A lone tryptophan sits in a loop of the target, a DUF5655 domain-containing protein from Bacteroidota, within a site rich in lysines. The binder is a nanobody. Every structure and effect described here is a prediction, and none rests on a binding measurement.

Target sequence: MLKPITQRNKEYKSVVDEIKVYTEENLLSNKSEEVIALYEKYRSAIINLTDDIEVKPQKWYIAFKKDKRNICDIEIQKAGLKIAINVKKGTLDDPKKITRDISELGHLGNGDYELKVSDDKNLEYVMSLIKQAIIER

Starting nanobody: EVQLVESGGGLVQPGGSLTLSCAASGSSIRDDTAAWYRQAPGKKRELVAGIFYYGAILYADSVKGRFTISRDNAKNSVYLQMNSLRAEDTAVYYCAVDLSSWPEGKHWGQGTLVTVSS

Backbone model:
């Protein structure tokens, strides 16, 4: 059976990266204390949304999974976090309108809704968005 | 506010080369992730190459080994060297910057057309 091309794109990495081990530590190693603390706060909130959230670092982002399904991804930026939320197109309930639909744009990771945070002031609201990805079957 | 202006597009034969330039004005982009995207008619705009604010570089598999992204912070500019061009590289090429300023999405240039045709 042929594998879809999009499943191979997890790798804007090349096949020549045959020995790479992706870790949160590596993704955090050149980041400020401020953005590391922000990441850890969002990370902790995400893993507390439900039991058995898997934290799976990739080359350029951290994936969060439930039952082998991708829930959201975090890319750590200079002054904040870029979060992609993996819900079916058209189904995200975002009354504050803080996400952008990126489904028509080729992008890293999974998830068609993207937002940025630079602090924790909207933490609970962002968790309500991510919870929609957990609940979606 | 930052403005991005792409240049360097044009008509080139298969196997040829072009250099695209993206000049930023209004503010420095040295601390921002920059990228080149392209869009062929009827297709999604797709990532071609990126240079992260911390210096790491990413290429789409379809252009790896043929294209090179670079940044010149003194000129507040990003470049895409395109070699061994193929017909499937025909597209409008866009420069994008993921600004460190919150909470905006990417800022885009207006695009430059690259046509690869014999």
């Amino acid at each position: 059976m042929l594998k879809p091309i999009t499943q191979r794109n997890k790798e804007y990495k090349s096949v020549v990266d045959e020995i790479k081990v992706y870790t949160e530590e590596n993704l955090l190693s050149n980041k400020s204390e401020e953005v590391i603390a922000l990441y850890e706060k969002y990370r902790s909130a995400i893993i507390n949304l439900t039991d058995d959230i898997e934290v799976k670092p990739q080359k350029w982002y951290i994936a969060f999974k439930k039952d082998k399904r991708n829930i959201c991804d975090i890319e750590i930026q200079k002054a904040g976090l870029k979060i992609a939320i993996n819900v079916k197109k058209g189904t995200l309930d975002d009354p504050k309108k803080i996400t952008r639909d990126i489904s028509e744009l080729g992008h890293l990771g999974n998830g068609d809704y993207e937002l940025k945070v630079s602090d924790d002031k909207n933490l609970e609201y962002v968790m309500s968005l991510i919870k929609q990805a957990i609940i979606e079957r | 506010e930052v403005q991005l202006v792409e240049s360097g597009g044009g008509l080139v034969q298969p196997g040829g080369s072009l250099t695209l330039s993206c000049a930023a004005s209004g503010s420095s982009i040295r601390d921002d992730t920059a990228a080149w995207y392209r869009q062929a008619p009827g297709k999604k705009r797709e990532l071609v190459a990126g240079i992260f604010y911390y210096g790491a570089i990413l290429y789409a598999d379809s252009v790896k080994g043929r294209f090179t992204i670079s940044r010149d912070n003194a000129k507040n500019s990003v470049y895409l060297q395109m070699n061994s061009l193929r017909a499937e590289d025909t597209a409008v090429y866009y420069c994008a910057v993921d600004l460190s300023s919150w909470p905006e999405g990417k800022h885009w240039g207006q695009g430059t057309l690259v046509t690869v045709s014999s």

Numbering runs sequentially along each chain, not by an antibody scheme. At the start, the binder's CDR2 covers that tryptophan, Trp60, while CDR3 meets target Lys116 and the framework lies against target Leu105. Each step is compared with the baseline, the best design so far.

## Step 1: Y54F, A56D, W102S, E104Y

In CDR2, Tyr54 rests on target Asn30 and Ala56 on target Trp60. In CDR3, Trp102 covers target Lys116 and Ser118, and the binder's Glu104 backbone hydrogen-bonds to that lysine.

The variant comes out behind in the prediction and is dropped. It has no reliable pose, so contacts cannot explain the loss.

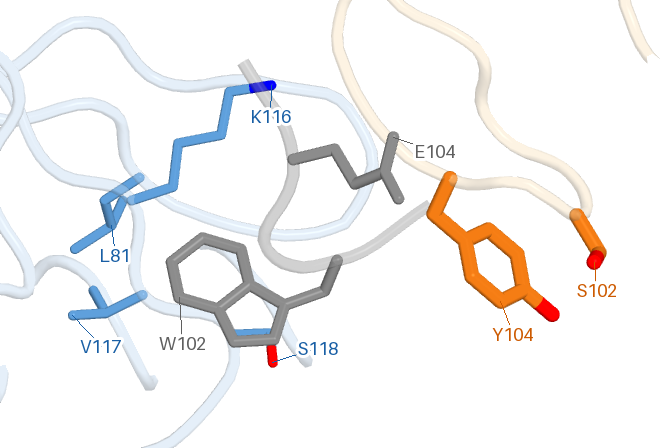
E104Y and W102S are laid onto the earlier pose near target Lys116 and Ser118, with old side chains gray, new ones orange and target residues blue. Here and below, any dashes link polar atoms that lie close in one sampled model; the text goes by what most predictions agree on, which may be fewer bonds.

## Step 2: Y54S, A56S, W102S, K106Y

Serines replace the binder residues touching target Asn30, Trp60 and Lys116. CDR3 also gives up Lys106, which lies near target Lys82.

Predicted affinity increases, and this becomes the baseline. In a shifted pose, binder Ser56 meets target Lys59 and Trp60, and the Ser102 backbone bonds to target Lys116. Binder Lys44 gains a salt bridge to target Glu104, while binder Asp31 loses one to target Lys78. Relief of lysine repulsion may help, but no substitution is isolated.

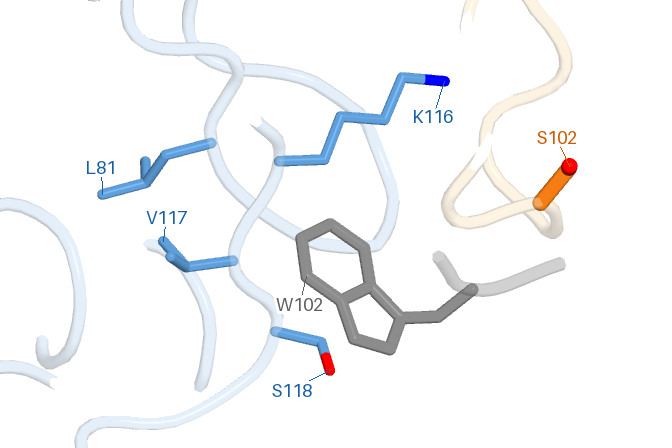
W102S is shown beside target Lys116 and Ser118.

## Step 3: S56P, Y106G

Binder Ser56 lies against target Lys59 and Trp60, and binder Tyr106 grazes target Leu108.

The pair is strongly disfavored by the calculation, and no dependable pose emerges. Proline may distort CDR2, or glycine may loosen CDR3.

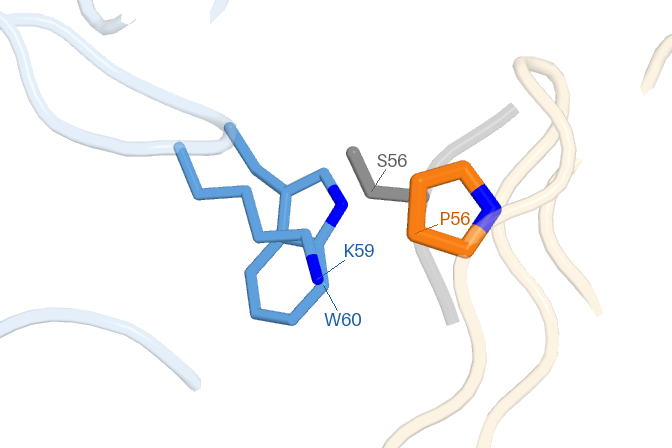
S56P appears with target Lys59 and Trp60.

## Step 4: S54Y, S56E, D98R, P103A

Both binder serines sit by target Lys59 and Trp60, and binder Pro103 brushes target Lys116. CDR3's Asp98, though near target Glu75, hydrogen-bonds to target Gln77 and forms salt bridges with target Lys82 and Lys116.

The predicted loss is large, and the pose is uncertain. Placing arginine by two lysines is a plausible cause, though the other substitutions may contribute.

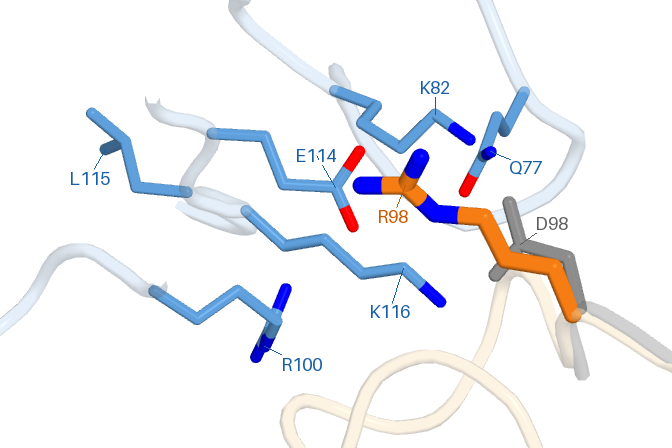
D98R is laid onto the earlier pose among target Gln77, Lys82 and Lys116.

## Step 5: Y53H, G105W

CDR2's Tyr53 leans on target Gln77, while CDR3's Gly105 lightly touches target Arg100 and Glu114.

Predicted affinity decreases sharply, with no trustworthy placement of the binder. Tryptophan might deny CDR3 a backbone shape that glycine allows.

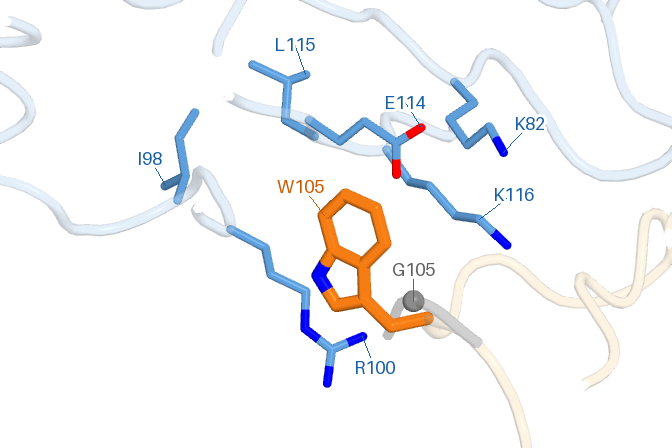
G105W is shown near target Arg100, Glu114 and Lys116.

## Step 6: Y53Q, S100I, E104Y, G105W

Binder Tyr53 and Gly105 change again. They are joined by CDR3's Ser100, which skims target Gln77 through Ala79, and its Glu104, whose backbone bonds to target Lys116.

This set comes out far behind in the prediction. Its contacts are unresolved, and sharing G105W with step 5 is only suggestive.

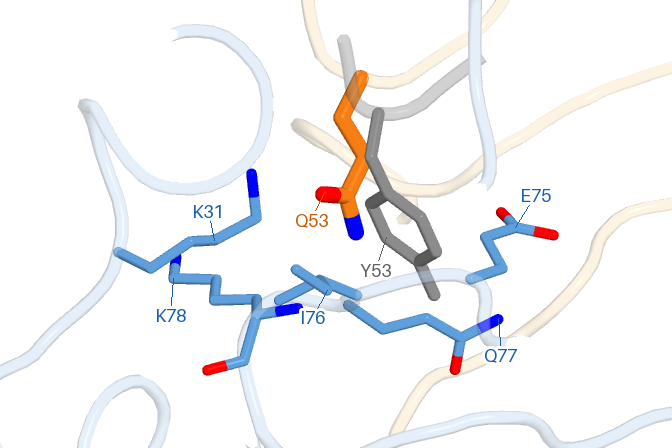
Y53Q is laid onto the earlier pose by target Gln77 and Lys78.

## Step 7: Y53T

Binder Tyr53, resting on target Gln77, becomes a small, branched threonine.

The predicted effect is positive, and the substitution is kept. Thr53 hydrogen-bonds to the backbone of target Ile76. Further bonds reach the target backbone at Lys59, from binder Ser56, and at Lys78 and Ala79, from binder Ser100. The shorter side chain probably lets these loops settle closer.

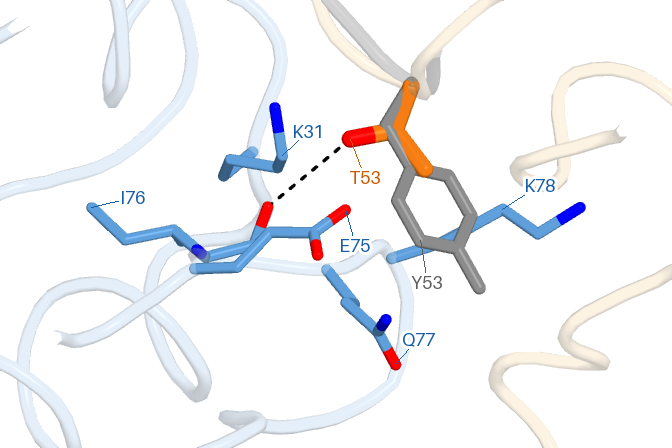
Y53T appears beside target Ile76, Gln77 and Lys78.

## Step 8: S54Y

Binder Ser54 makes only glancing contact with target Leu27, Lys59 and Trp60.

Tyrosine brings a large predicted loss. Its ring reaches target Trp60, but binder Thr53 and Ser56 lose their bonds to the target backbone. Bulk here seems incompatible with the close fit made around Thr53.

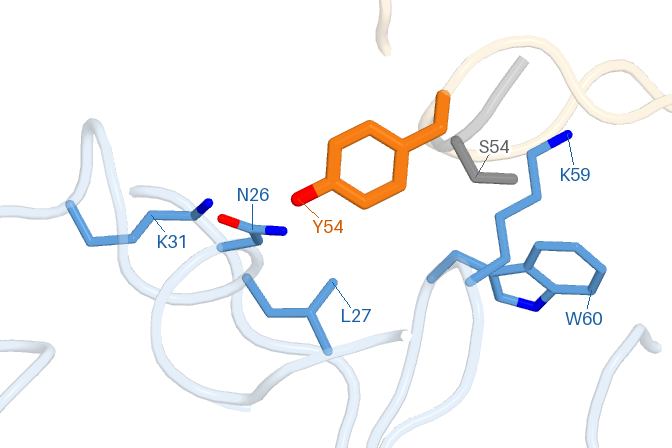
S54Y is shown near target Lys59 and Trp60, with the old binder laid onto the new pose.

## Step 9: D32E, L99Y

CDR1's Asp32 grazes target Lys78, and CDR3's Leu99 bonds through its backbone to target Lys116.

The pair is favored by the calculation and carried forward. Both positions keep the same contacts. Binder Ser100 now rests on target Gln77 and Ala79 but loses its bond to Lys78, and binder Tyr106 loses its packing with target Leu105. These exchanges do not clearly explain the gain.

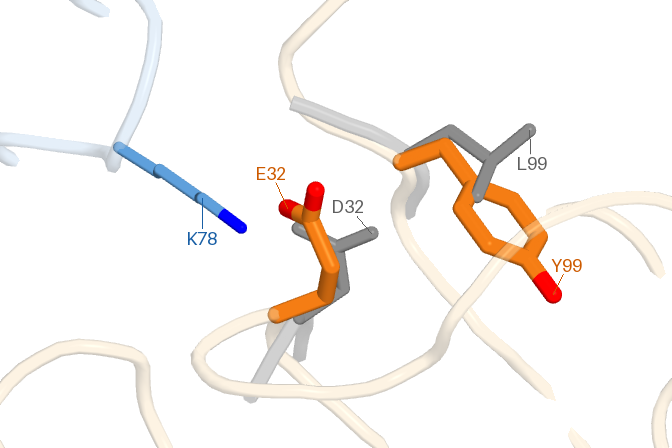
L99Y and D32E are drawn with target Lys78.

## Step 10: T53Y, S54F, S56D, Y99L

Binder Thr53 bonds to target Asn30 and Ile76, Ser56 to target Lys59, and the Tyr99 backbone to target Lys116. Binder Ser54 has only faint contacts.

Predicted affinity decreases greatly. Tyr53 bonds to the target's Asn30 backbone, Phe54 hardly reaches target Lys31, and Asp56 lies on target Trp60. The new contacts apparently fail to repay the lost bonds to target Ile76 and Lys59.

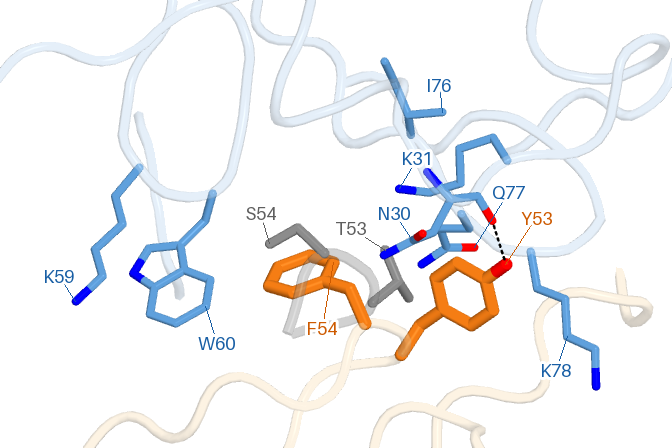
T53Y and S54F appear among target Asn30, Lys31, Trp60 and Lys78.

## Step 11: T53Y, Y99R, E104V, G105P

Binder Thr53 holds target Asn30 and Ile76. In CDR3, the Tyr99 and Glu104 backbones bond to target Lys116, and Gly105 skims target Arg100 and Glu114.

The predicted effect is strongly negative, with no credible pose. Valine and proline may constrain the backbone that meets the lysine.

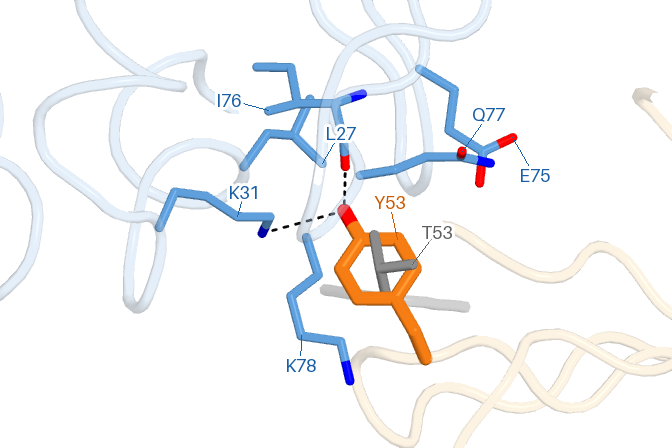
T53Y is shown by target Lys31, Ile76 and Gln77.

## Step 12: E32D, L58E, E104Y, G105Y

CDR2's Leu58 lies against target Lys59 and Leu108, and binder Glu32 brushes target Lys78. Binder Glu104 and Gly105 have the contacts just described.

The calculation strongly disfavors the variant. Yet Glu58 forms a salt bridge with target Lys59, and Tyr105 bonds to the target backbone at Ile98 and Glu114. Binder Thr53 loses its bond to target Asn30. Burying a charge or straining CDR3 may cost more than the added contacts return.

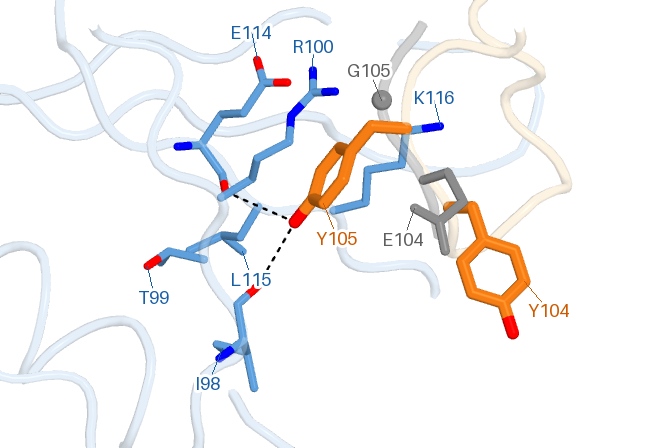
G105Y and E104Y are drawn with target Ile98, Arg100, Glu114 and Lys116.

## Step 13: E32D, F52T, T53Y, S54Y

In CDR2, Phe52 rests on target Trp60, Thr53 bonds to target Asn30 and Ile76, and Ser54 makes little contact. Binder Glu32 grazes target Lys78.

The combination comes out ahead in the prediction and becomes the baseline. Thr52 still meets target Trp60, now joined by binder Thr33. Tyr53 bonds to the target's Asn30 backbone and leans on its Lys78, while Tyr54 covers target Asn30. Binder Asp31 regains its salt bridge, although some hydrogen bonds are lost elsewhere.

S54Y alone is a large predicted loss in step 8, so context matters. A smaller residue at binder position 52 may let both tyrosines fit, but F52T is never tested alone.

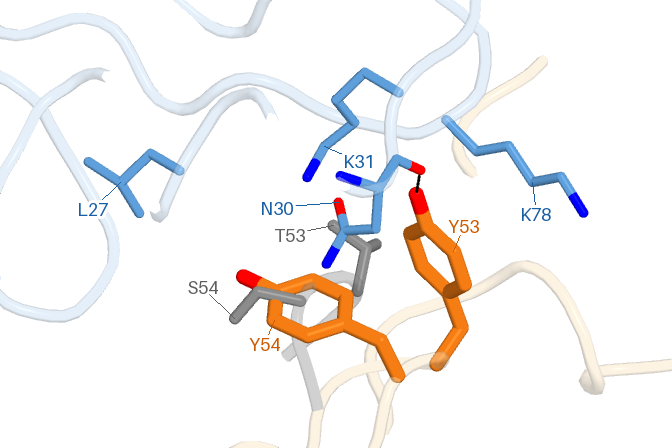
T53Y and S54Y appear by target Asn30 and Lys78, with the old binder laid onto the new pose.

## Step 14: R30S, S56D, S101T, E104Y

Binder Ser56 both touches and hydrogen-bonds to target Trp60, while CDR1's Arg30 has no stable contact. In CDR3, Ser101 brushes target Ala79 and the Glu104 backbone bonds to target Lys116.

The result is a predicted loss. Asp56 keeps the hydrogen bond but not the packing, and the other positions contact the target as before. A carboxylate may be poorly suited beside the indole ring.

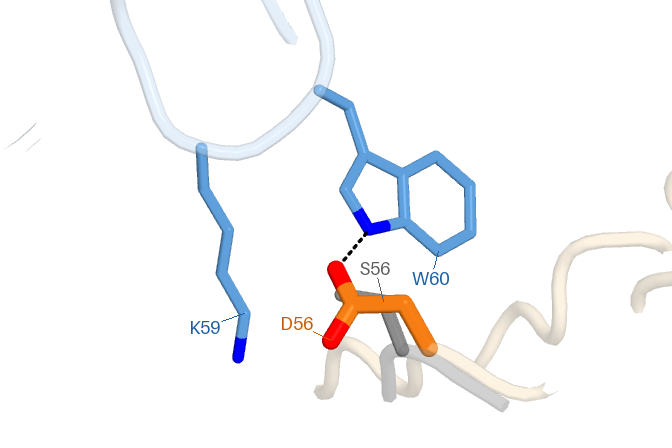
S56D is shown against target Lys59 and Trp60.

## Step 15: Y53W, Y54H, I57Q, S101K

Both binder tyrosines engage target Asn30. The binder's Ile57 backbone bonds to target Lys59, and its Ser101 grazes target Ala79.

The variant falls far behind in the prediction. Trp53 lies on target Asn30 and Lys31 without the tyrosine's hydrogen bond, His54 makes only faint contact, and binder Ser56 loses its packing on target Trp60. Gln57 and Lys101 keep the earlier contacts, suggesting that the ring exchanges matter most.

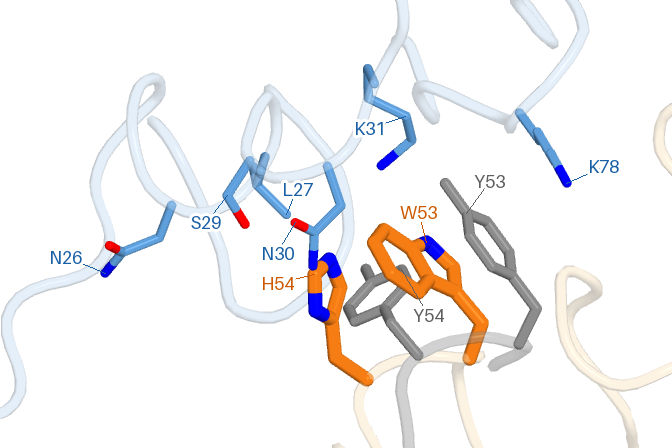
Y53W and Y54H are drawn near target Ser29, Asn30 and Lys31.

## What the predictions favor

The step 13 design is the best overall, far ahead of the start in the prediction. It differs from the start by F52T, A56S, L99Y, W102S and K106Y.

Final nanobody: EVQLVESGGGLVQPGGSLTLSCAASGSSIRDDTAAWYRQAPGKKRELVAGITYYGSILYADSVKGRFTISRDNAKNSVYLQMNSLRAEDTAVYYCAVDYSSSPEGYHWGQGTLVTVSS

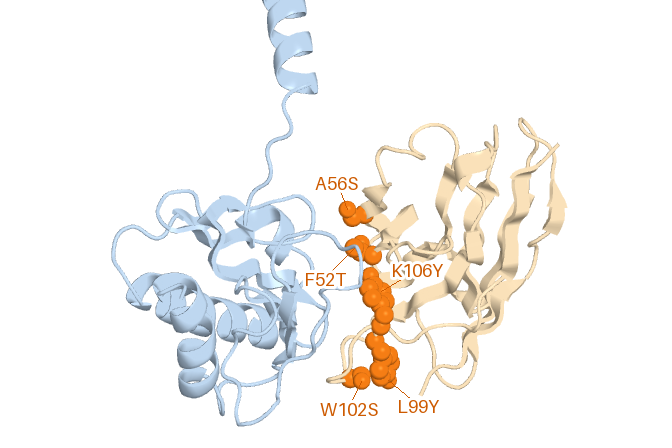
The final complex shows the target in pale blue and the binder in pale orange, with side chains that differ from the start as orange spheres.

Around target Trp60, the predictions favor small polar residues at binder positions 52 and 56, with leucine at 58. Binder positions 52 to 54 are best chosen together: Phe-Thr-Ser is favored in one setting and Thr-Tyr-Tyr in the best design.

In the modelled interface, binder Asp31 pairs with target Lys78, and binder Asp98 with target Lys82 and Lys116, so acids suit both positions. The CDR3 backbone at 99, 102 and 104 also holds target Lys116. Framework Tyr37, Arg45 and Trp108 supply large side chains against target Leu105.

The calculation disfavors variants with an acid or proline at binder position 56, arginine at 98, or any tested replacement of binder Glu104 or Gly105. These always come with other substitutions, so they are cautions rather than rules.